A nanobody against a Fibrobacter DUF6948 domain-containing protein

The surface this nanobody covers is a patch of beta strands and neighboring loops on a DUF6948 domain-containing protein from Fibrobacter. It is rich in glutamates, with basic and aromatic residues among them. The structures and outcomes described here are all computed, and none has been checked by experiment.

Target sequence: MENEKKNAVYVICRGYYCGVHAGYIKEREGNHVVLNEARRLWKWKAAKGISLSEVAKYGIDASGSRVCTKCGEIWLGDVYEVIPCTGAARKTIEEAADADVG

Starting nanobody: QVQLVESGGGLVQPGGSLRLSCAASGSISPFSIMGWYRQAPGEQRESVASMGKYGYTEYADSVKGRFTISRDNAKNTVALQMNSLKPEDTAVYYCHANHLRGGRRYNYWGQGTQVTVSS

Co-folded model of the target and the binder:
């Protein structure tokens, strides 16, 4: 049996208008990106460092971040930055509580 | 013109295994999504499994843990390993692929291969 390697790539996408999202990248063409199991990073604070690149490497500081409710699929139309996440960073984002509307 | 050709269907007893394969021709680059659908007699066609070219997979609840999808982006092939087969898995299985081009989604279908699970 050919056991497919887990090749799912978790990314952070930053767009000029659509803001910042994290999720499994399904498709990419030009500036268009489709993410699965996506969460908007309404507010993000890196666990270490200050940049979104450091969020992708080290994850978020959950107490300083606001991560929105997961959506199944999101189509983003103005993505200029796609940053692959480490497994550790992904876990911090996936495990973050849903931010309350307030 | 893209053509999808399935193989690997057949007759198998309950608890058995089959491996379906699908090869694409006429495509220059890896499809965005490749996967499998099935249609049983008297039922609507349903998604079974899919895999994006970046590795994201989705499975129907009825096959999780028993079926495994894999793909080879370089060869533009997709396979479905079907283990612990049940009579309710009996259906025609269709290879499906799509790509996004210029903001439009183009879907392609194979002709189907019969899988029959019967004692």
């Amino acid at each position: 049996m050919e056991n497919e390697k887990k090749n799912a790539v978790y990314v952070i996408c930053r767009g000029y208008y659509c803001g910042v999202h994290a999720g499994y990248i399904k498709e990419r063409e030009g500036n268009h990106v489709v993410l699965n199991e996506a969460r908007r990073l309404w507010k993000w604070k890196a666990a270490k460092g200050i940049s979104l690149s450091e969020v992708a490497k080290y994850g978020i500081d959950a107490s300083g971040s606001r991560v929105c409710t997961k959506c199944g699929e999101i189509w983003l139309g103005d993505v200029y930055e796609v940053i692959p996440c480490t497994g550790a960073a992904r876990k911090t984002i996936e495990e973050a509580a849903d931010a309350d509307v307030g | 013109q893209v053509q999808l050709v399935e193989s690997g269907g057949g007759l198998v007893q309950p608890g058995g295994s089959l491996r379906l394969s699908c090869a694409a021709s006429g495509s220059i680059s890896p499809f965005s999504i490749m996967g499998w659908y099935r249609q049983a007699p008297g039922e609507q066609r349903e998604s079974v499994a899919s895999m994006g070219k970046y590795g994201y997979t989705e499975y129907a609840d009825s096959v999780k843990g028993r079926f495994t999808i894999s793909r080879d982006n370089a060869k533009n092939t997709v396979a479905l390993q079907m283990n612990s087969l049940k009579p309710e898995d009996t259906a025609v299985y269709y290879c499906h692929a799509n790509h996004l081009r210029g903001g439009r989604r183009y879907n392609y279908w194979g002709q189907g291969t019969q899988v029959t699970v019967s004692s």

Numbering runs sequentially along each chain, without an antibody scheme. At the start, all three of the nanobody's binding loops (CDRs) reach the target. In CDR1, S32 and I33 rest against target E27, and I33 also meets target K26. In CDR2, Y54 lies on target V9, I25 and E27, while Y56 covers target Y24, N36 and E37. In CDR3, the backbones of G102 and G103 hydrogen-bond to target E29, and R105 reaches target E27 and W75. Each design is made from the best one so far, called the working design, and compared with it. Mutations are always in the nanobody.

The first design combines I33R in CDR1 with R105Y in CDR3 and is predicted to bind worse. It puts a positive charge where isoleucine lay against target K26, and removes the arginine's salt bridge to target E27. Either could be responsible, and no reliable pose emerges to show the new contacts.

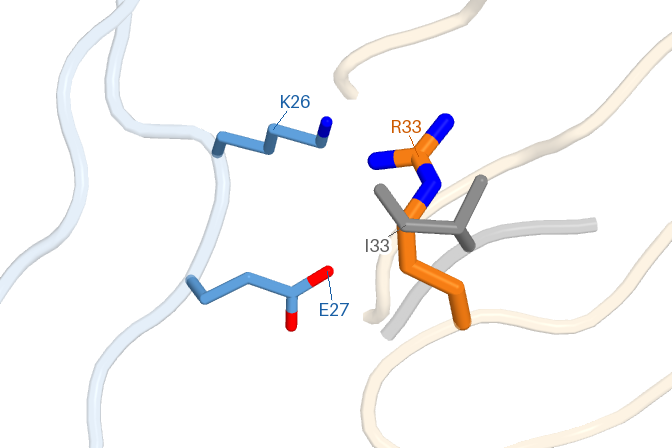
I33R beside target K26 and E27, with the old side chain in gray, the new one in orange and target residues in blue. Dashes in these pictures mark polar contacts in a single prediction; a bond that most other predictions lack is treated as absent in the text.

S32Y in CDR1 with G103N in CDR3 is computed to be unfavorable. The serine sat against target E27 and the glycine backbone bonded to target E29. Larger residues may fit these places poorly, though the variant's placement is too uncertain to tell.

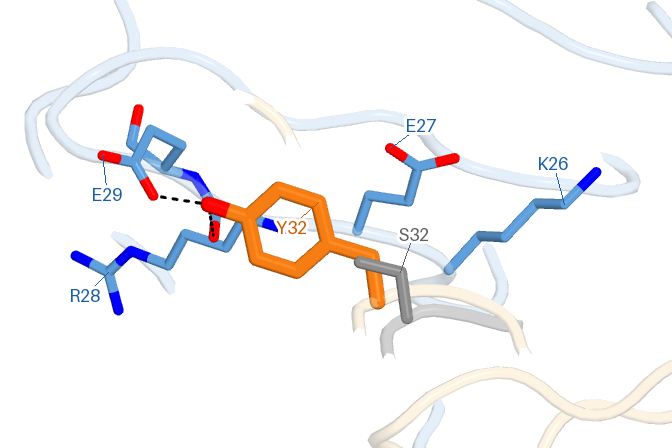
S32Y with target K26, E27, R28 and E29.

Pairing G55P in CDR2 with L100A in CDR3 gives a predicted loss. G55 only grazed target N7 and A8, as L100 did target E27, E29 and W75, so the old contacts explain little and the new ones are unresolved. Proline might restrict the loop's backbone.

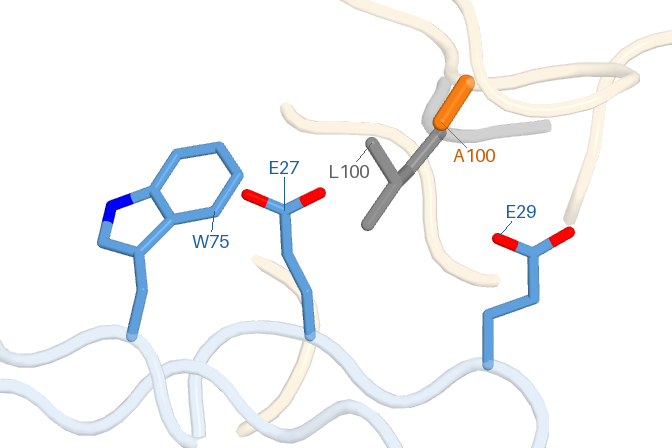
L100A laid onto the earlier design's pose, near target E27, E29 and W75.

G52P in CDR2 together with L100W is expected to hurt. G52 was only just within reach of target K26, and L100 was similarly peripheral. Backbone strain or tryptophan's bulk could explain why no dependable complex is found.

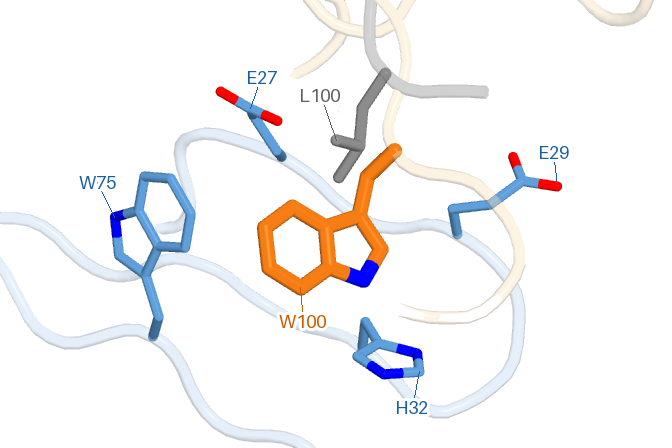
L100W among target E27, E29, H32 and W75.

R101Q, in CDR3, leaves predicted binding about the same. Both side chains merely brush target E29, which suggests that the charge contributes little here. The starting nanobody remains the working design.

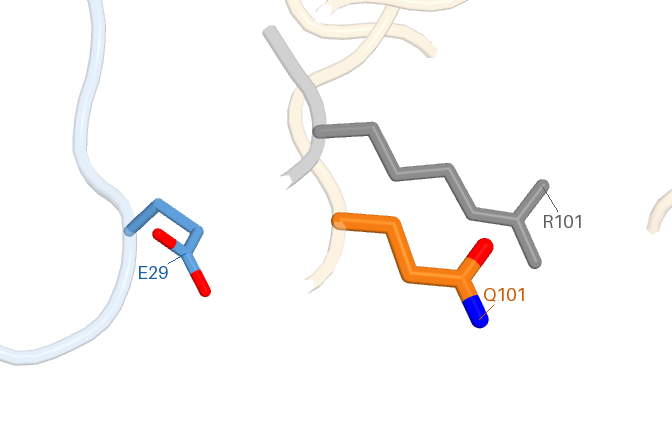
R101Q near target E29.

With Y56N in CDR2, the nanobody is predicted to bind worse. Tyrosine spread across target Y24, N36 and E37 and hydrogen-bonded to E37. Asparagine is probably too short to do both jobs, and the pose becomes uncertain.

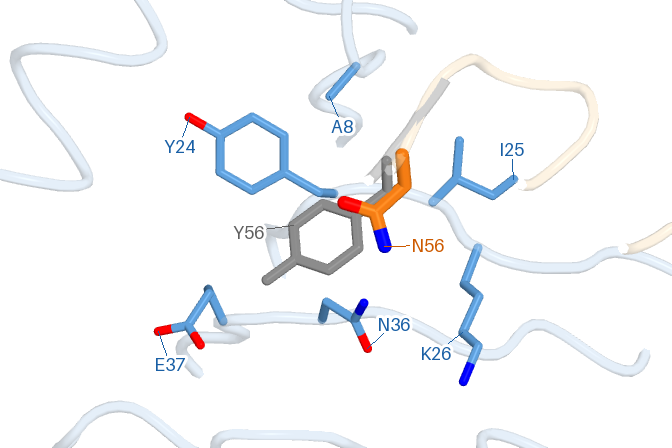
Y56N with target residues including Y24, N36 and E37.

S32Q is a predicted gain and enters the working design. Glutamine keeps serine's contact with target E27 and adds a hydrogen bond to the backbone of target R28, plausibly through its longer, flexible reach. In CDR3, N98 now bonds to target E27, and R105 gains a salt bridge to target E73, although it also comes near the like charge of target K26.

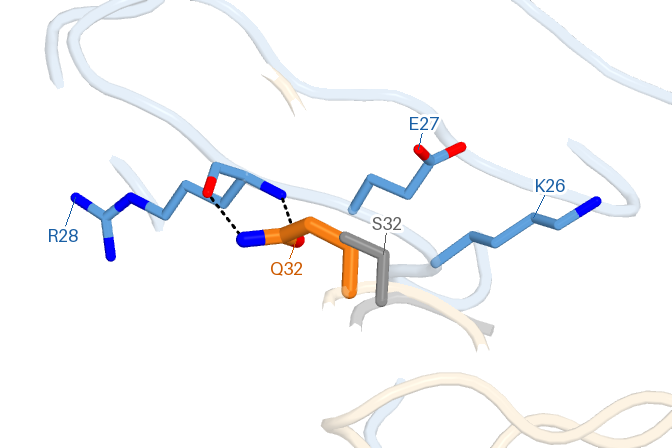
S32Q beside target K26, E27 and R28.

R105Y, this time alone, brings a large predicted loss. Arginine paired with target E27 and E73 while lying against target W75. Tyrosine could in principle pack on a tryptophan, but it cannot form those salt bridges, and the variant has no trustworthy pose.

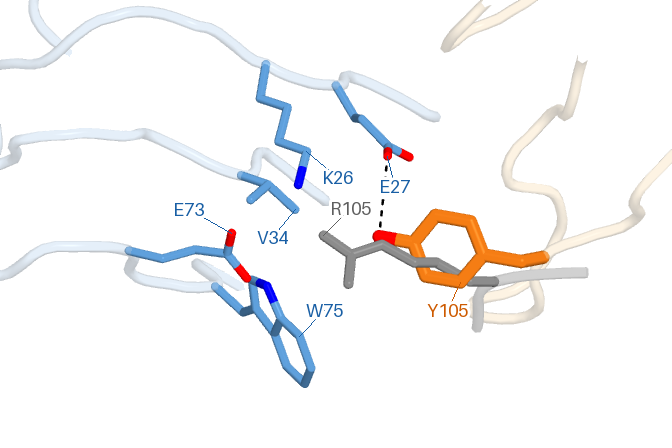
R105Y with target K26, E27, V34, E73 and W75.

The R105I design is predicted to bind far worse. Its placement is unresolved too. Since neither an aromatic nor an aliphatic residue substitutes, arginine's charge and reach toward the glutamates are the likely requirements.

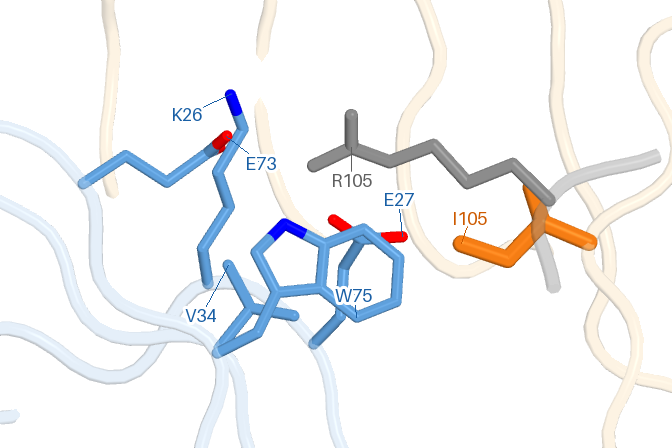
R105I laid onto the earlier design's pose, near target E27, E73 and W75.

E58Y, in CDR2, is computed to be strongly unfavorable. It removes the salt bridge to target K26, and no clear binding arrangement remains. Even on this acidic surface, an acidic binder residue appears valuable when it faces a lysine.

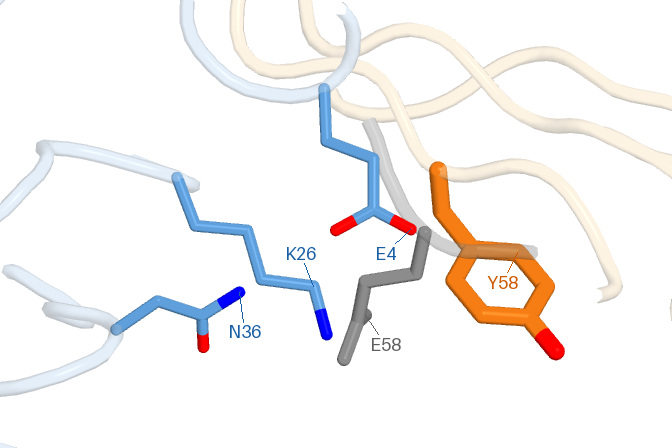
E58Y with target E4, K26 and N36.

Combining E58Y with its CDR2 neighbor T57N is expected to hurt badly. The salt bridge is again gone, and so is the threonine that bonded to the backbone of target E4. The pose stays uncertain, so T57N offers no rescue, though its own effect is unknown.

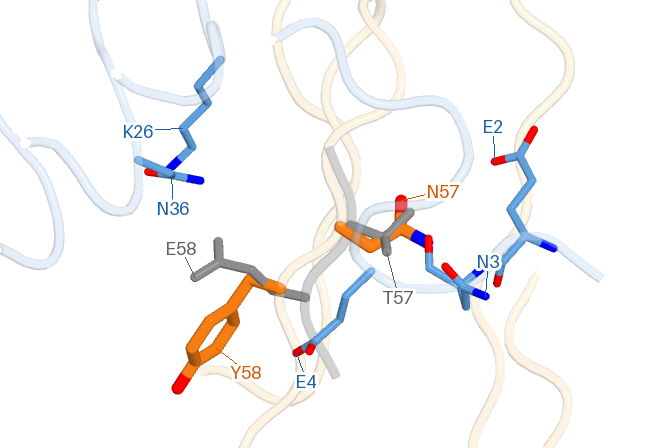
T57N and E58Y with target E2, N3, E4, K26 and N36.

I33V in CDR1 plus S50N in CDR2 is predicted to bind better, and both mutations are kept. The smaller valine still rests on target K26 and E27. Serine had no consistent partner, whereas asparagine hydrogen-bonds to target K26, as suits an amide beside a lysine. Binder Y54 and Y56 also close onto that lysine, binder R105 is no longer near its charge, and binder L100 settles against target E27. The credit cannot be divided between the two mutations.

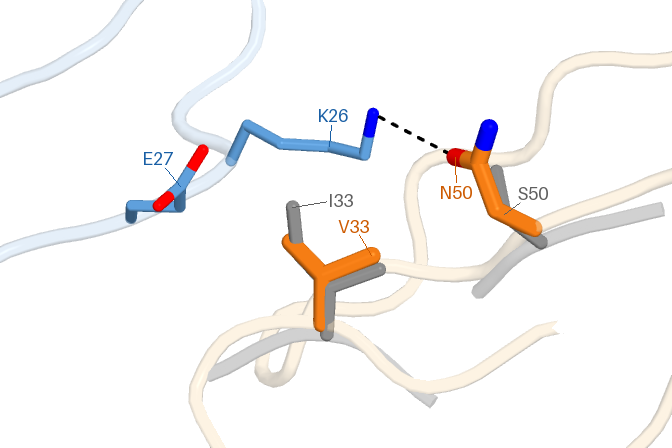
I33V and S50N beside target K26 and E27.

Q32Y in CDR1 with Y59H in CDR2 produces a large predicted loss. Glutamine supplied the bond to the target R28 backbone, and Y59 lay against target E4. The replacements cannot be placed reliably. Tyrosine at binder position 32 has now appeared in two unfavorable designs, but always with another mutation.

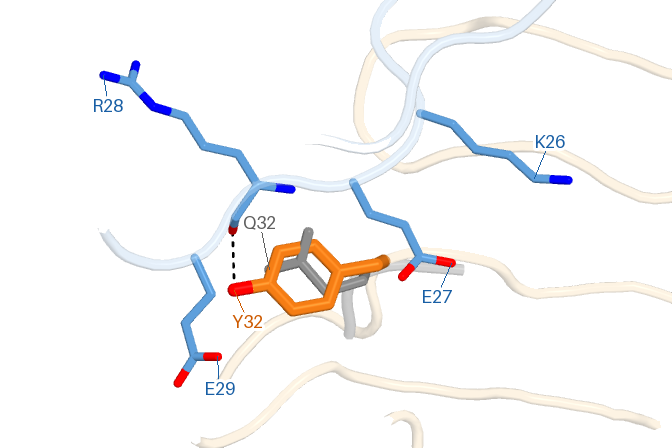
Q32Y with target K26, E27, R28 and E29.

The design carrying Y56Q in CDR2 and G103D in CDR3 is predicted to bind far worse. It gives up the ring that covered target Y24, K26, N36 and E37. It also adds a negative charge where glycine by now only skimmed target E29, H32 and W75. Lost packing would agree with Y56N, and repulsion from target E29 might add to it, but there is no firm pose to check.

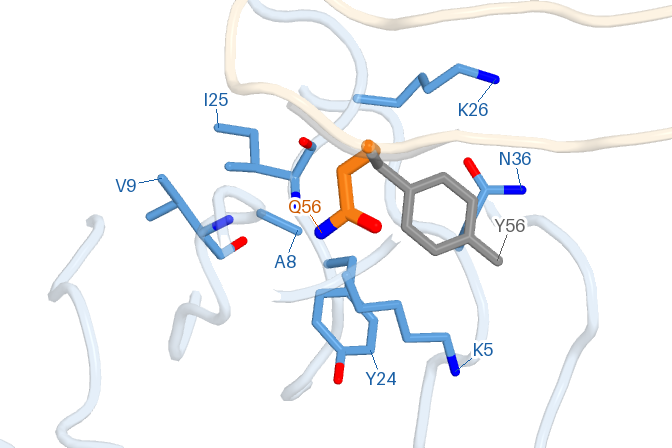
Y56Q laid onto the earlier design's pose, with target residues including Y24, K26 and N36.

K53R and T57S, both in CDR2, are computed to be favorable together and join the working design. Lysine made only glancing contact with target K26, while arginine forms a backbone-to-backbone hydrogen bond with it. That bond uses no side-chain atoms, so a small shift of the loop may be involved. Binder position 57 is now at the fringe of target E4, whether threonine or serine. Neither mutation is tested alone.

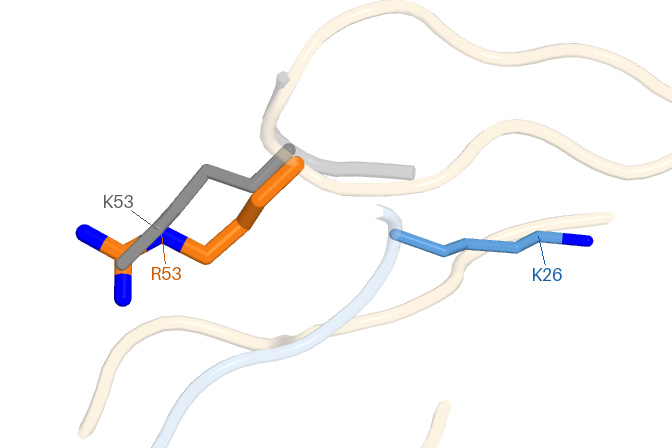
K53R next to target K26.

S29R, in CDR1, is expected to help and is carried forward. Neither residue holds a steady contact with the target, so direct contacts do not explain the result. Binder R53 gains a hydrogen bond to the backbone of target R28, which may point to an indirect effect on the loops. Long-range attraction to the acidic patch is another possibility.

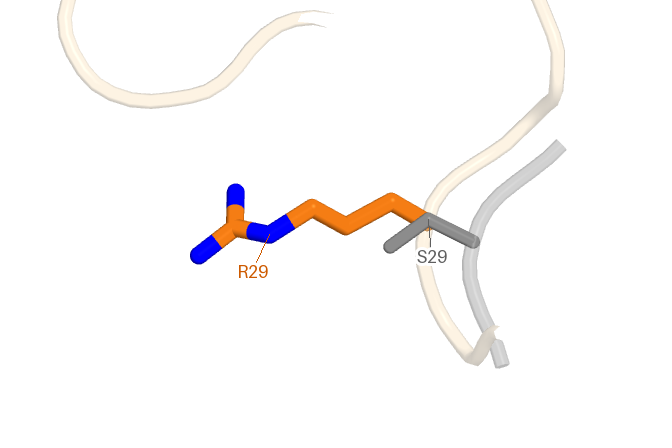
S29R, with no target residue close enough to be drawn.

G55M makes no appreciable difference to predicted binding and is not adopted. Glycine lightly touched target N7 and A8, and methionine packs against N7. Extra contact with this target loop apparently adds little.

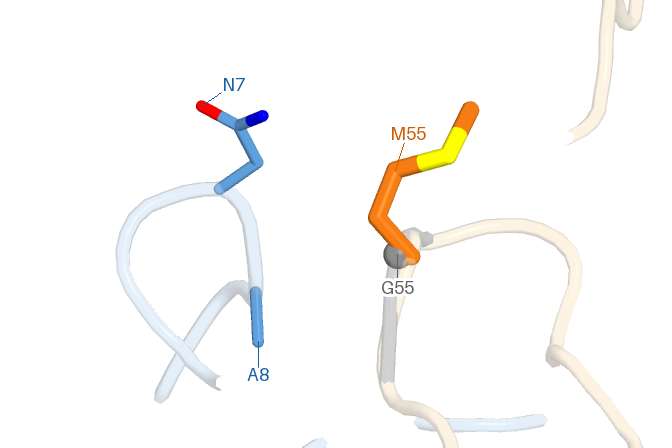
G55M near target N7 and A8.

The best design overall carries S29R, S32Q, I33V, S50N, K53R and T57S. It is predicted to bind far better than the starting nanobody, and its interface is modelled with confidence.

Final nanobody: QVQLVESGGGLVQPGGSLRLSCAASGSIRPFQVMGWYRQAPGEQRESVANMGRYGYSEYADSVKGRFTISRDNAKNTVALQMNSLKPEDTAVYYCHANHLRGGRRYNYWGQGTQVTVSS

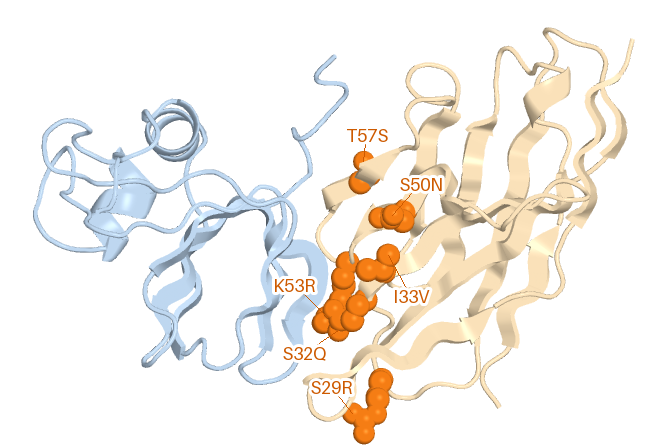
The whole final complex, with the target in pale blue, the nanobody in pale orange and side chains that differ from the start as orange spheres.

The predictions favor a binder that surrounds target K26 and E27 with complementary partners. The lysine takes a salt bridge from binder E58, a hydrogen bond from N50 and packing from V33, Y54 and Y56. The glutamate takes a hydrogen bond from binder N98 and a salt bridge from R105, which also reaches target E73 and joins binder L100 against target W75. Along the same target strand, binder Q32 and R53 hydrogen-bond to the backbone.

Single mutations give the clearest support for a long, positive side chain at binder position 105, an acid at 58, a broad aromatic ring able to hydrogen-bond at 56, glutamine at 32 and, for less clear reasons, arginine at 29. Valine at 33 with asparagine at 50, and arginine at 53 with serine at 57, are supported only as pairs. Glutamine at 101 and methionine at 55 are tolerated without predicted benefit. Prolines in CDR2, tyrosine at 32 and replacements of G103 deserve caution, although they appear only in combinations. Above all, the predictions argue against removing the charges at 58 and 105 or trading Y56 for a smaller polar residue.